# Mutating a nanobody against a Mesorhizobium winged helix-turn-helix regulator

The starting design is a nanobody that sits against helices of its target, a winged helix-turn-helix transcriptional regulator from an unclassified Mesorhizobium.

Target: MLPCRICGRSTVVALAEEDRSEKLPSYAASAAGLLAAMGNEKRLLSLFIMAKGEIRVRDLAFRVGLSQPALSQHLVMLRKFDLVAKRRERNTTFYSCTDRALKLIQLLERWVENDMLSDLNP

Starting nanobody: EVQLVESGGGLVQAGGSLGLSCSASGLDIDLNIMGWYRQAPGKQREFVARITMFDRITYADTVKGRFTISRDNAKNTVYLQMNSLKPEDTAVYYCSSLDFRLERYWGQGTLVTVSS

This is the structural model for those sequences.
């Protein structure tokens, strides 16, 4: 269990003693929500595609293999956590990743690349 | 169905150059970590080069400075340019992909022979 670097406290050891008497810090609930928003295969694939460039909703739905209504539900979830931005131009809606999403996706790729399943057993 | 098809292998003199291609179907290479591996006779398969979705590139120490990995997303093709080839580079070269589900796919391989 890693210490919490965001709050500036070393709460890992304290949580082991305080589980019976204190609630977890509120940042944990927010972070868990963010990770849950990313923890779906279609939402994650959508984020990877949008990280490569702005895309129309219709084209994104086609690429991830979803109907547009189903994709829209996923996009609502992603937007709630500031992972995507939308832009309208006339009758067309475009989606792209936010800076938050780009940073998270790139971290995930570095972790996969560096931690390697890809290199240890070809 | 995912298929990776390598081409461009052959016989080349030491010090020469050879370009390999890996044509992908059933996946988008721009959404995969793409790589090259090689297997010399009697040896285990070893890593050669890798290019990530965001174009971060890693090489094995034994090929660094001599080999270049690249890709053309429009053609869904990954390349390996091999320069200053040595007899020790003789191997079957395999294209590989790793998707976000951590599923790995392999091509059938293309033989590269470097003669003295």

With each chain numbered sequentially, not by an antibody scheme, CDR1 lies by target Phe48, Lys52 and Arg63. CDR2 meets acidic target Glu109 and Glu113, while CDR3 reaches target Glu41, Leu45 and Val112. All structures and binding effects here are computed predictions, not measurements.

## Mutant 1

Binder Arg50 and Arg56 (CDR2) form salt bridges to target Glu113, Arg56 also to Glu109, and Phe100 (CDR3) touches target Glu41, Leu45 and Phe48. Would Arg50Tyr, Arg56Tyr and Phe100Ile make the complex more or less stable?

Less stable, by prediction. Tyr50 hydrogen-bonds to target Glu113, Tyr56 makes little contact, and Ile100 finds target Leu44, Phe48 and Val112. Losing positive charge beside the glutamates is a plausible cause.

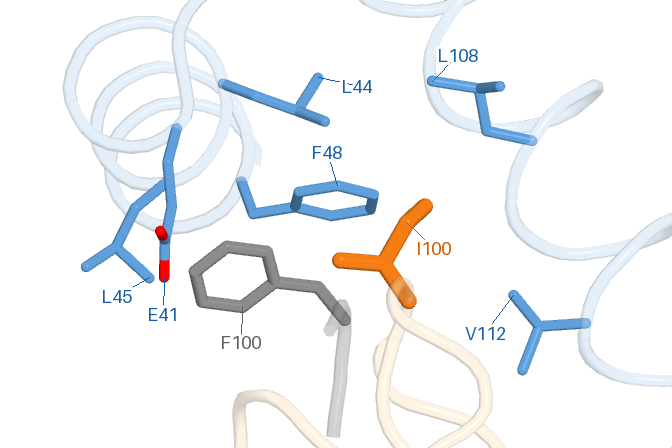
Phe100Ile near target Leu44, Phe48 and Val112, with the old side chain gray, the new orange and the target blue. Each close-up shows one of several predicted models, with close polar atoms joined by dashes; the text goes by what most predictions agree on, which may be fewer bonds.

## Mutant 2

Binder Phe54 (CDR2) rests against target Ala51, Ile105, Gln106 and Glu109, while Leu98 and Arg104 (CDR3) only graze the target. In which direction do Phe54Leu, Leu98Tyr and Arg104Phe push binding?

Upward, in the model, making this the best design so far. The pose shifts, and Leu54 gains target Phe48 and a backbone hydrogen bond to Glu109. Tyr98 lies along target Val112 and Met116 and hydrogen-bonds to Asp115 and Asp119; Phe104 covers target Met116, Asp119 and Leu120. Engaging this helix more fully probably helps, though the credit cannot be divided.

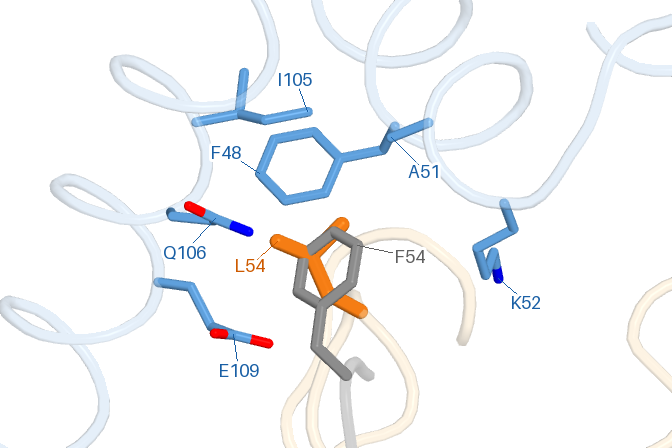
Phe54Leu near target Phe48, Ile105 and Glu109.

## Mutant 3

Binder Tyr98 bonds to target Asp115 and Asp119, and Phe100 now nestles among target Phe48, Leu108, Trp111 and Val112. Is there any binding benefit from Tyr98Trp and Phe100Tyr?

None; they are a predicted liability. Trp98 touches target Asp115 and Met116 without the hydrogen bonds, and Tyr100 leaves its hydrophobic niche to bond with target Glu41. Either loss could matter.

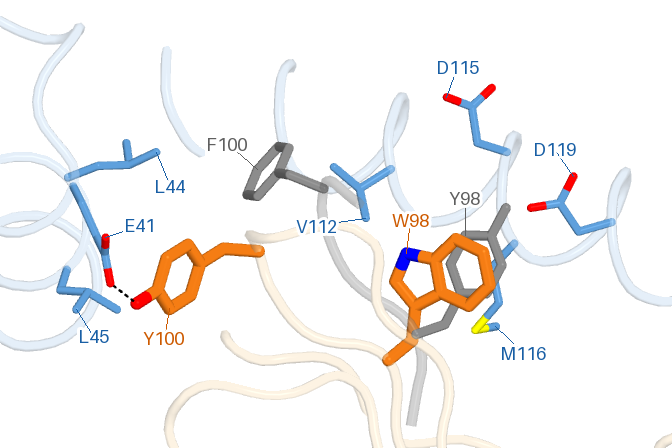
Tyr98Trp and Phe100Tyr with target Glu41, Asp115 and Asp119.

## Mutant 4

In CDR1, binder Leu31 touches target Leu45 and Phe48, and Ile33 touches target Val112, Glu113 and Met116; binder Asp99 (CDR3) brushes target Val112. How do Leu31Phe, Ile33Val and Asp99Arg change affinity?

They are predicted to lower it. Phe31 adds target Leu44, but Val33 keeps only Met116 and Arg99 finds no lasting partner. Shortening residue 33 may loosen the fit.

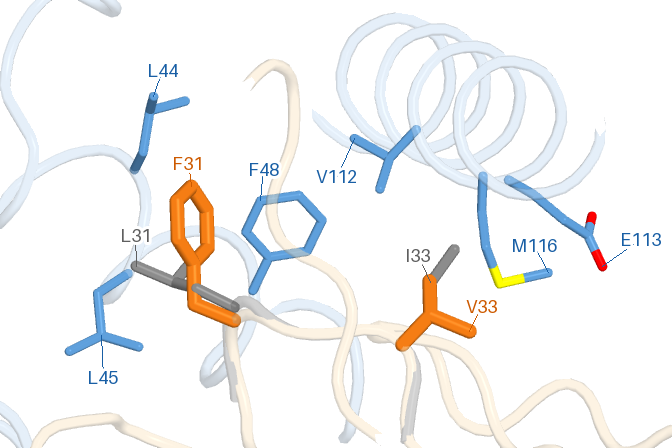
Leu31Phe and Ile33Val near target Phe48 and Met116.

## Mutant 5

Binder Ile33 and Tyr98 both lean on target Val112 and Met116. Is the variant with Ile33Thr and Tyr98Leu a stronger binder?

No, it is modelled as weaker. The pose moves, leaving Leu98 against target Leu117 and Thr33 scarcely reaching it. Giving up the shared hydrophobic contacts and tyrosine's hydrogen bonds likely explains this.

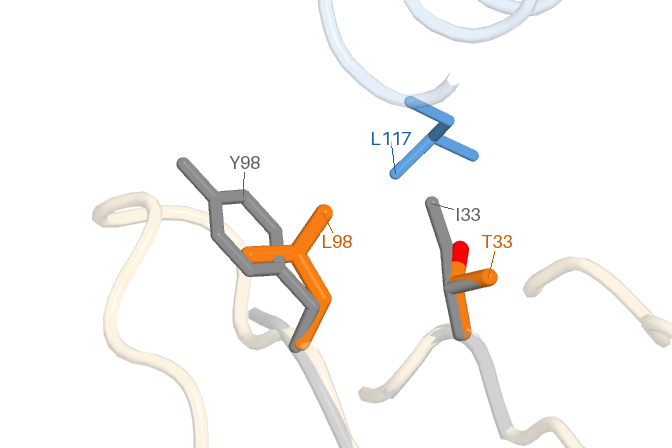
Tyr98Leu and Ile33Thr near target Leu117, with the old binder laid onto the new pose.

## Mutant 6

Binder Ile29 (CDR1) has no regular partner, Leu54 touches target Phe48 and Ile105 through to Glu109, and Phe104 covers target Met116, Asp119 and Leu120. Would Ile29Val, Leu54Phe and Phe104His leave the complex more or less stable?

Less stable, as computed. Val29 stays uninvolved, Phe54 trades target Phe48 for Ala51, and His104 keeps its neighbors while hydrogen-bonding to target Asp119. Leucine may fit position 54 better, but the contacts show no clear culprit.

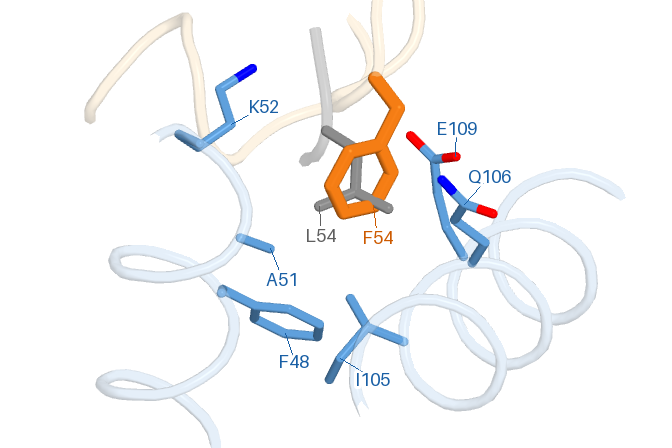
Leu54Phe near target Phe48, Ala51 and Ile105.

## Mutant 7

Binder Phe104 lies over target Met116, Asp119 and Leu120. Which way does Phe104Asn alone push binding?

Nowhere; predicted binding stays about put. Asn104 only skims target Leu120, so the ring's contacts appear dispensable.

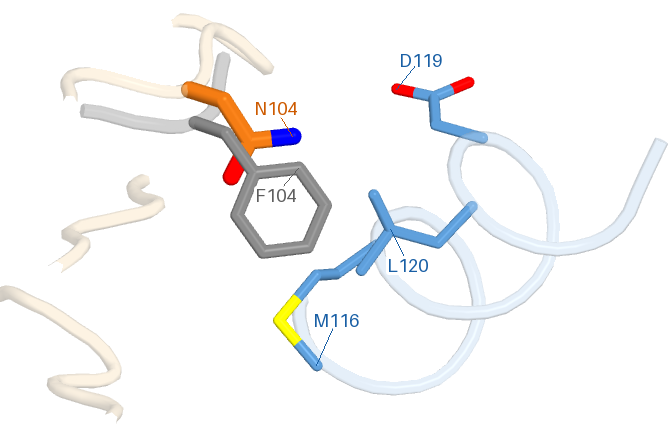
Phe104Asn beside target Met116, Asp119 and Leu120.

## Mutant 8

Binder Asp28 and Leu31 (CDR1) touch target Leu45, Leu31 also Phe48, and Thr52 (CDR2) hydrogen-bonds to target Glu109. Do Asp28Ile, Leu31Glu and Thr52Asn bring any benefit?

No, the model sees a liability. Asn52 preserves the bond, but Ile28 loses contact, Glu31 loses target Phe48, and binder Leu54 loses its backbone bond. Charge at position 31 probably suits this hydrophobic surface poorly.

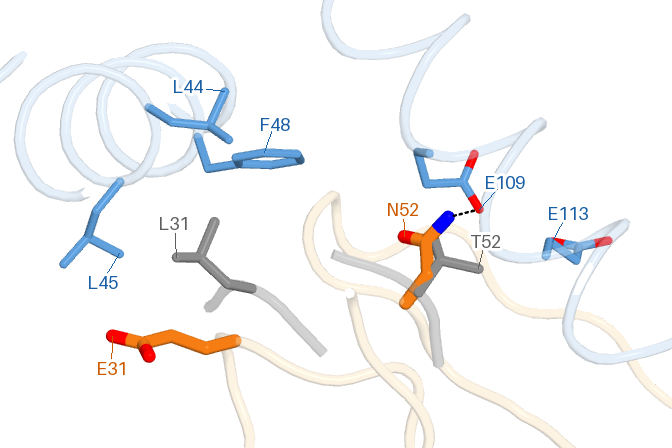
Thr52Asn and Leu31Glu with target Leu45, Phe48 and Glu109.

## Mutant 9

Binder Leu54 sits by target Phe48 and Ile105, Arg56 pairs with target Glu109 and Glu113, and Tyr98 bonds to target Asp115 and Asp119. What do Leu54Tyr, Arg56Tyr and Tyr98Trp do to affinity?

Predicted affinity falls sharply. No reliable pose emerges, so new contacts cannot be read. Adding bulk while removing a charge and a bonding hydroxyl may disturb too much at once.

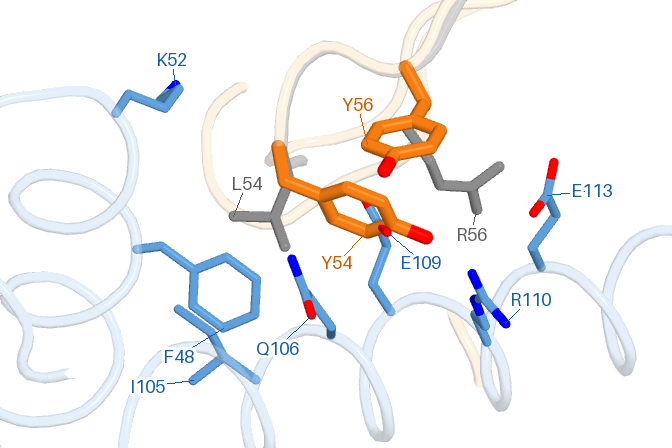
Leu54Tyr and Arg56Tyr near target Ile105, Glu109 and Glu113, with the mutant laid onto the earlier design's pose.

## Mutant 10

Binder Asp30 (CDR1) touches target Leu45 and forms salt bridges with Lys52 and Arg63; binder Phe104 borders target Asp119. Do Asp30Asn and Phe104Glu make a stronger binder?

No, a weaker one is predicted. Asn30 replaces the bridges with a hydrogen bond to target Lys52. Glu104 hardly reaches target Leu120, and binder Tyr37 loses it. Since neutral Asn104 is tolerated, repulsion from target Asp119 is a possible cause.

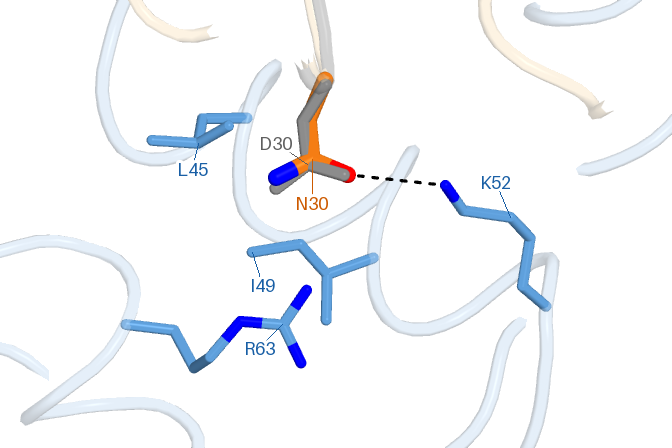
Asp30Asn near target Lys52 and Arg63.

## Mutant 11

Binder Asp30 pairs with target Lys52 and Arg63. With Asp30Leu, would the complex be more or less stable?

About equally stable, the model suggests. Leu30 settles against target Ile49 and Lys52. Either this packing compensates or the salt bridges contribute little.

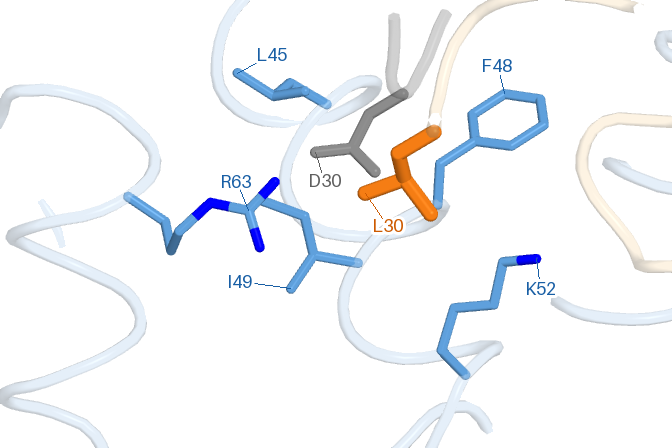
Asp30Leu beside target Ile49, Lys52 and Arg63.

## Mutant 12

In CDR3, binder Asp99 grazes target Val112, Leu102 touches target Asp115, and Phe104 spans target Met116, Asp119 and Leu120. Where do Asp99Tyr, Leu102Phe and Phe104Leu push binding?

Downward, by prediction. Tyr99 finds no stable contact, Phe102 still meets target Asp115, and Leu104 keeps only Leu120. Asn104 sheds contacts harmlessly, so the other mutations may be responsible, perhaps by reshaping the loop.

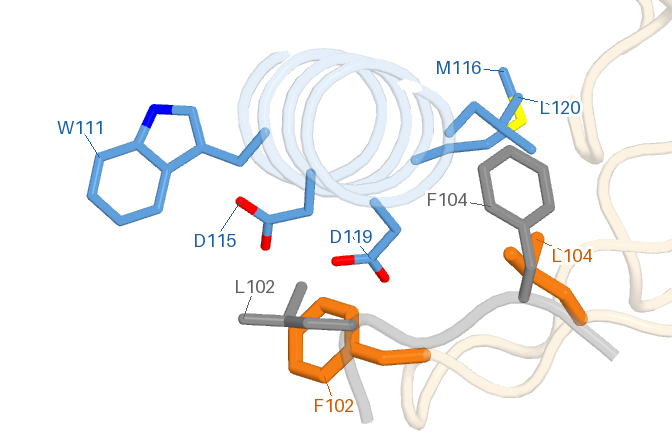
Phe104Leu and Leu102Phe near target Asp115 and Leu120.

## Mutant 13

Binder Ile33 rests on target Val112, Glu113 and Met116. Does Ile33Phe benefit binding?

Neither benefit nor harm is predicted. Phe33 keeps those partners and adds target Glu109, while binder Leu31 slides from target Phe48 to Ile49. There seems to be room for a ring, without reward.

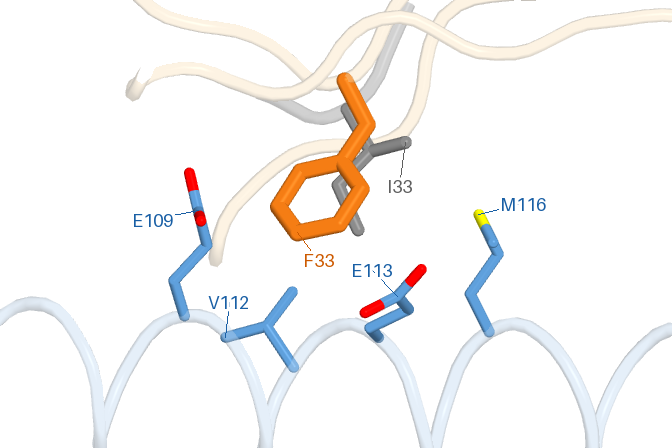
Ile33Phe against target Glu109, Val112, Glu113 and Met116.

## Mutant 14

Binder Arg50 pairs with target Glu113 and touches Met116, while binder Leu102 meets target Asp115. How do Arg50Lys and Leu102Lys change affinity?

They probably leave it unchanged, according to the model. Lys50 keeps both partners, suggesting that either positive side chain serves. Lys102 touches target Asp115 without forming a salt bridge.

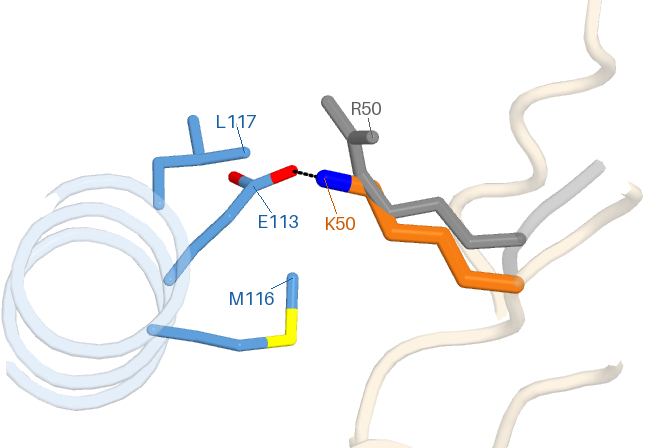
Arg50Lys near target Glu113 and Met116.

## Mutant 15

Binder Glu103 (CDR3) has no consistent contact with the target. Is the Glu103Arg variant a stronger binder?

Yes, stronger by prediction, and it becomes the best design so far. Arg103 makes no steady contact either, although CDR1 leaves target Leu45 and binder Asp28 regains a salt bridge to target Arg63. Losing mutants show similar shifts, so contacts do not explain the gain. Longer-range attraction to the acidic helix is one possibility.

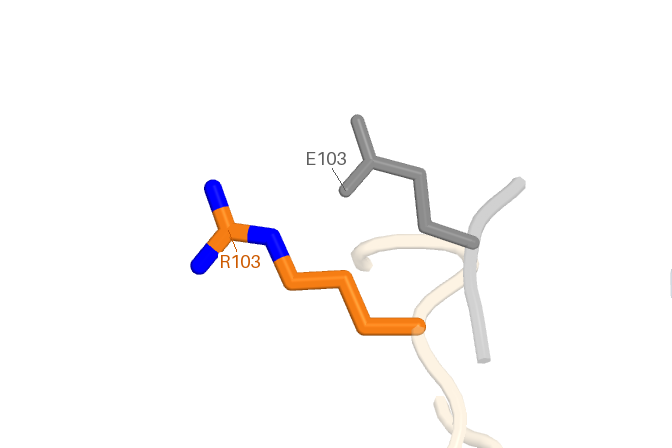
Glu103Arg, with no target residue close enough to draw.

## Mutant 16

Binder Asn32 (CDR1) lacks a steady partner, and Phe100 now touches target Leu45, Phe48 and Val112. Would Asn32Ser and Phe100Leu make the complex more or less stable?

More stable, as modelled, so both are kept. Ser32 stays uninvolved and Leu100 fits against target Leu44 and Phe48. Binder Leu102 gains target Val112, and binder Asp55 pairs with target Lys52. A smaller residue 100 may let the loops settle, but Ile100 appears in a losing mutant, and neither mutation is tested alone.

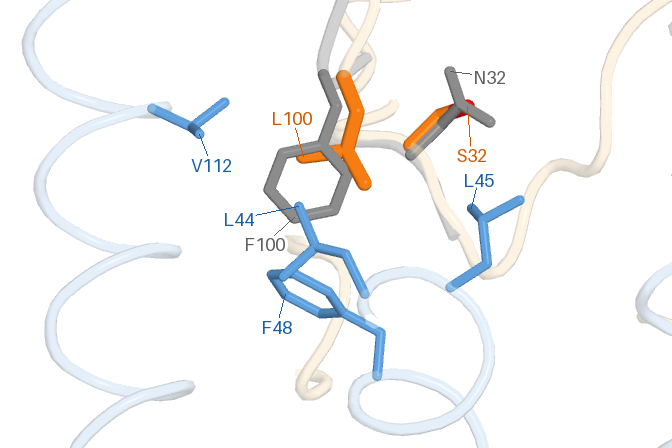
Phe100Leu and Asn32Ser with target Leu44, Phe48 and Val112.

## What this target wants

The best design overall is mutant 16, predicted to bind far better than the start, with a confidently modelled interface. It carries Asn32Ser, Phe54Leu, Leu98Tyr, Phe100Leu, Glu103Arg and Arg104Phe.

Final nanobody: EVQLVESGGGLVQAGGSLGLSCSASGLDIDLSIMGWYRQAPGKQREFVARITMLDRITYADTVKGRFTISRDNAKNTVYLQMNSLKPEDTAVYYCSSYDLRLRFYWGQGTLVTVSS

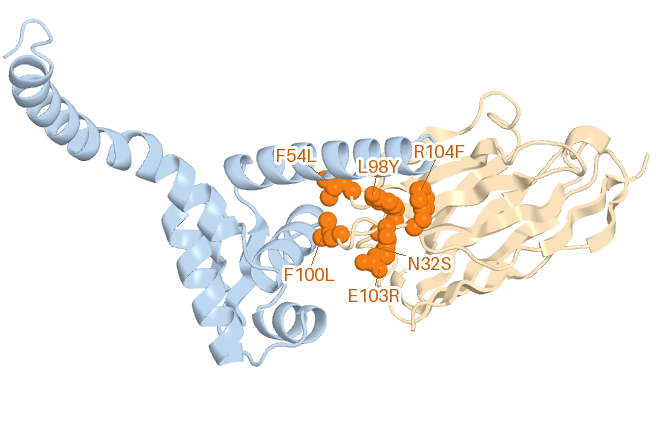
The final complex, target pale blue and binder pale orange, with side chains that differ from the start as orange spheres.

The predictions favor a binder that answers both the acidic and the hydrophobic parts of these helices. That means positive side chains at binder 50 and 56 for target Glu109 and Glu113, a hydrogen-bonding residue at 52, and tyrosine at 98 for target Asp115 and Asp119. It also means isoleucine or phenylalanine at binder 33 over target Val112 and Met116, and leucines at 31, 54 and 100 against target Ile49, Ile105 and Phe48, respectively. Arginine is preferred to glutamate at binder 103, while 30 tolerates leucine and 104 asparagine.

The predictions disfavor tyrosine replacing the CDR2 arginines, tryptophan or leucine at binder 98, smaller residues at 33, larger ones at 54, replacing Asp99, and glutamate at 31 or 104. These warnings come from combined mutations, so each remains an inference.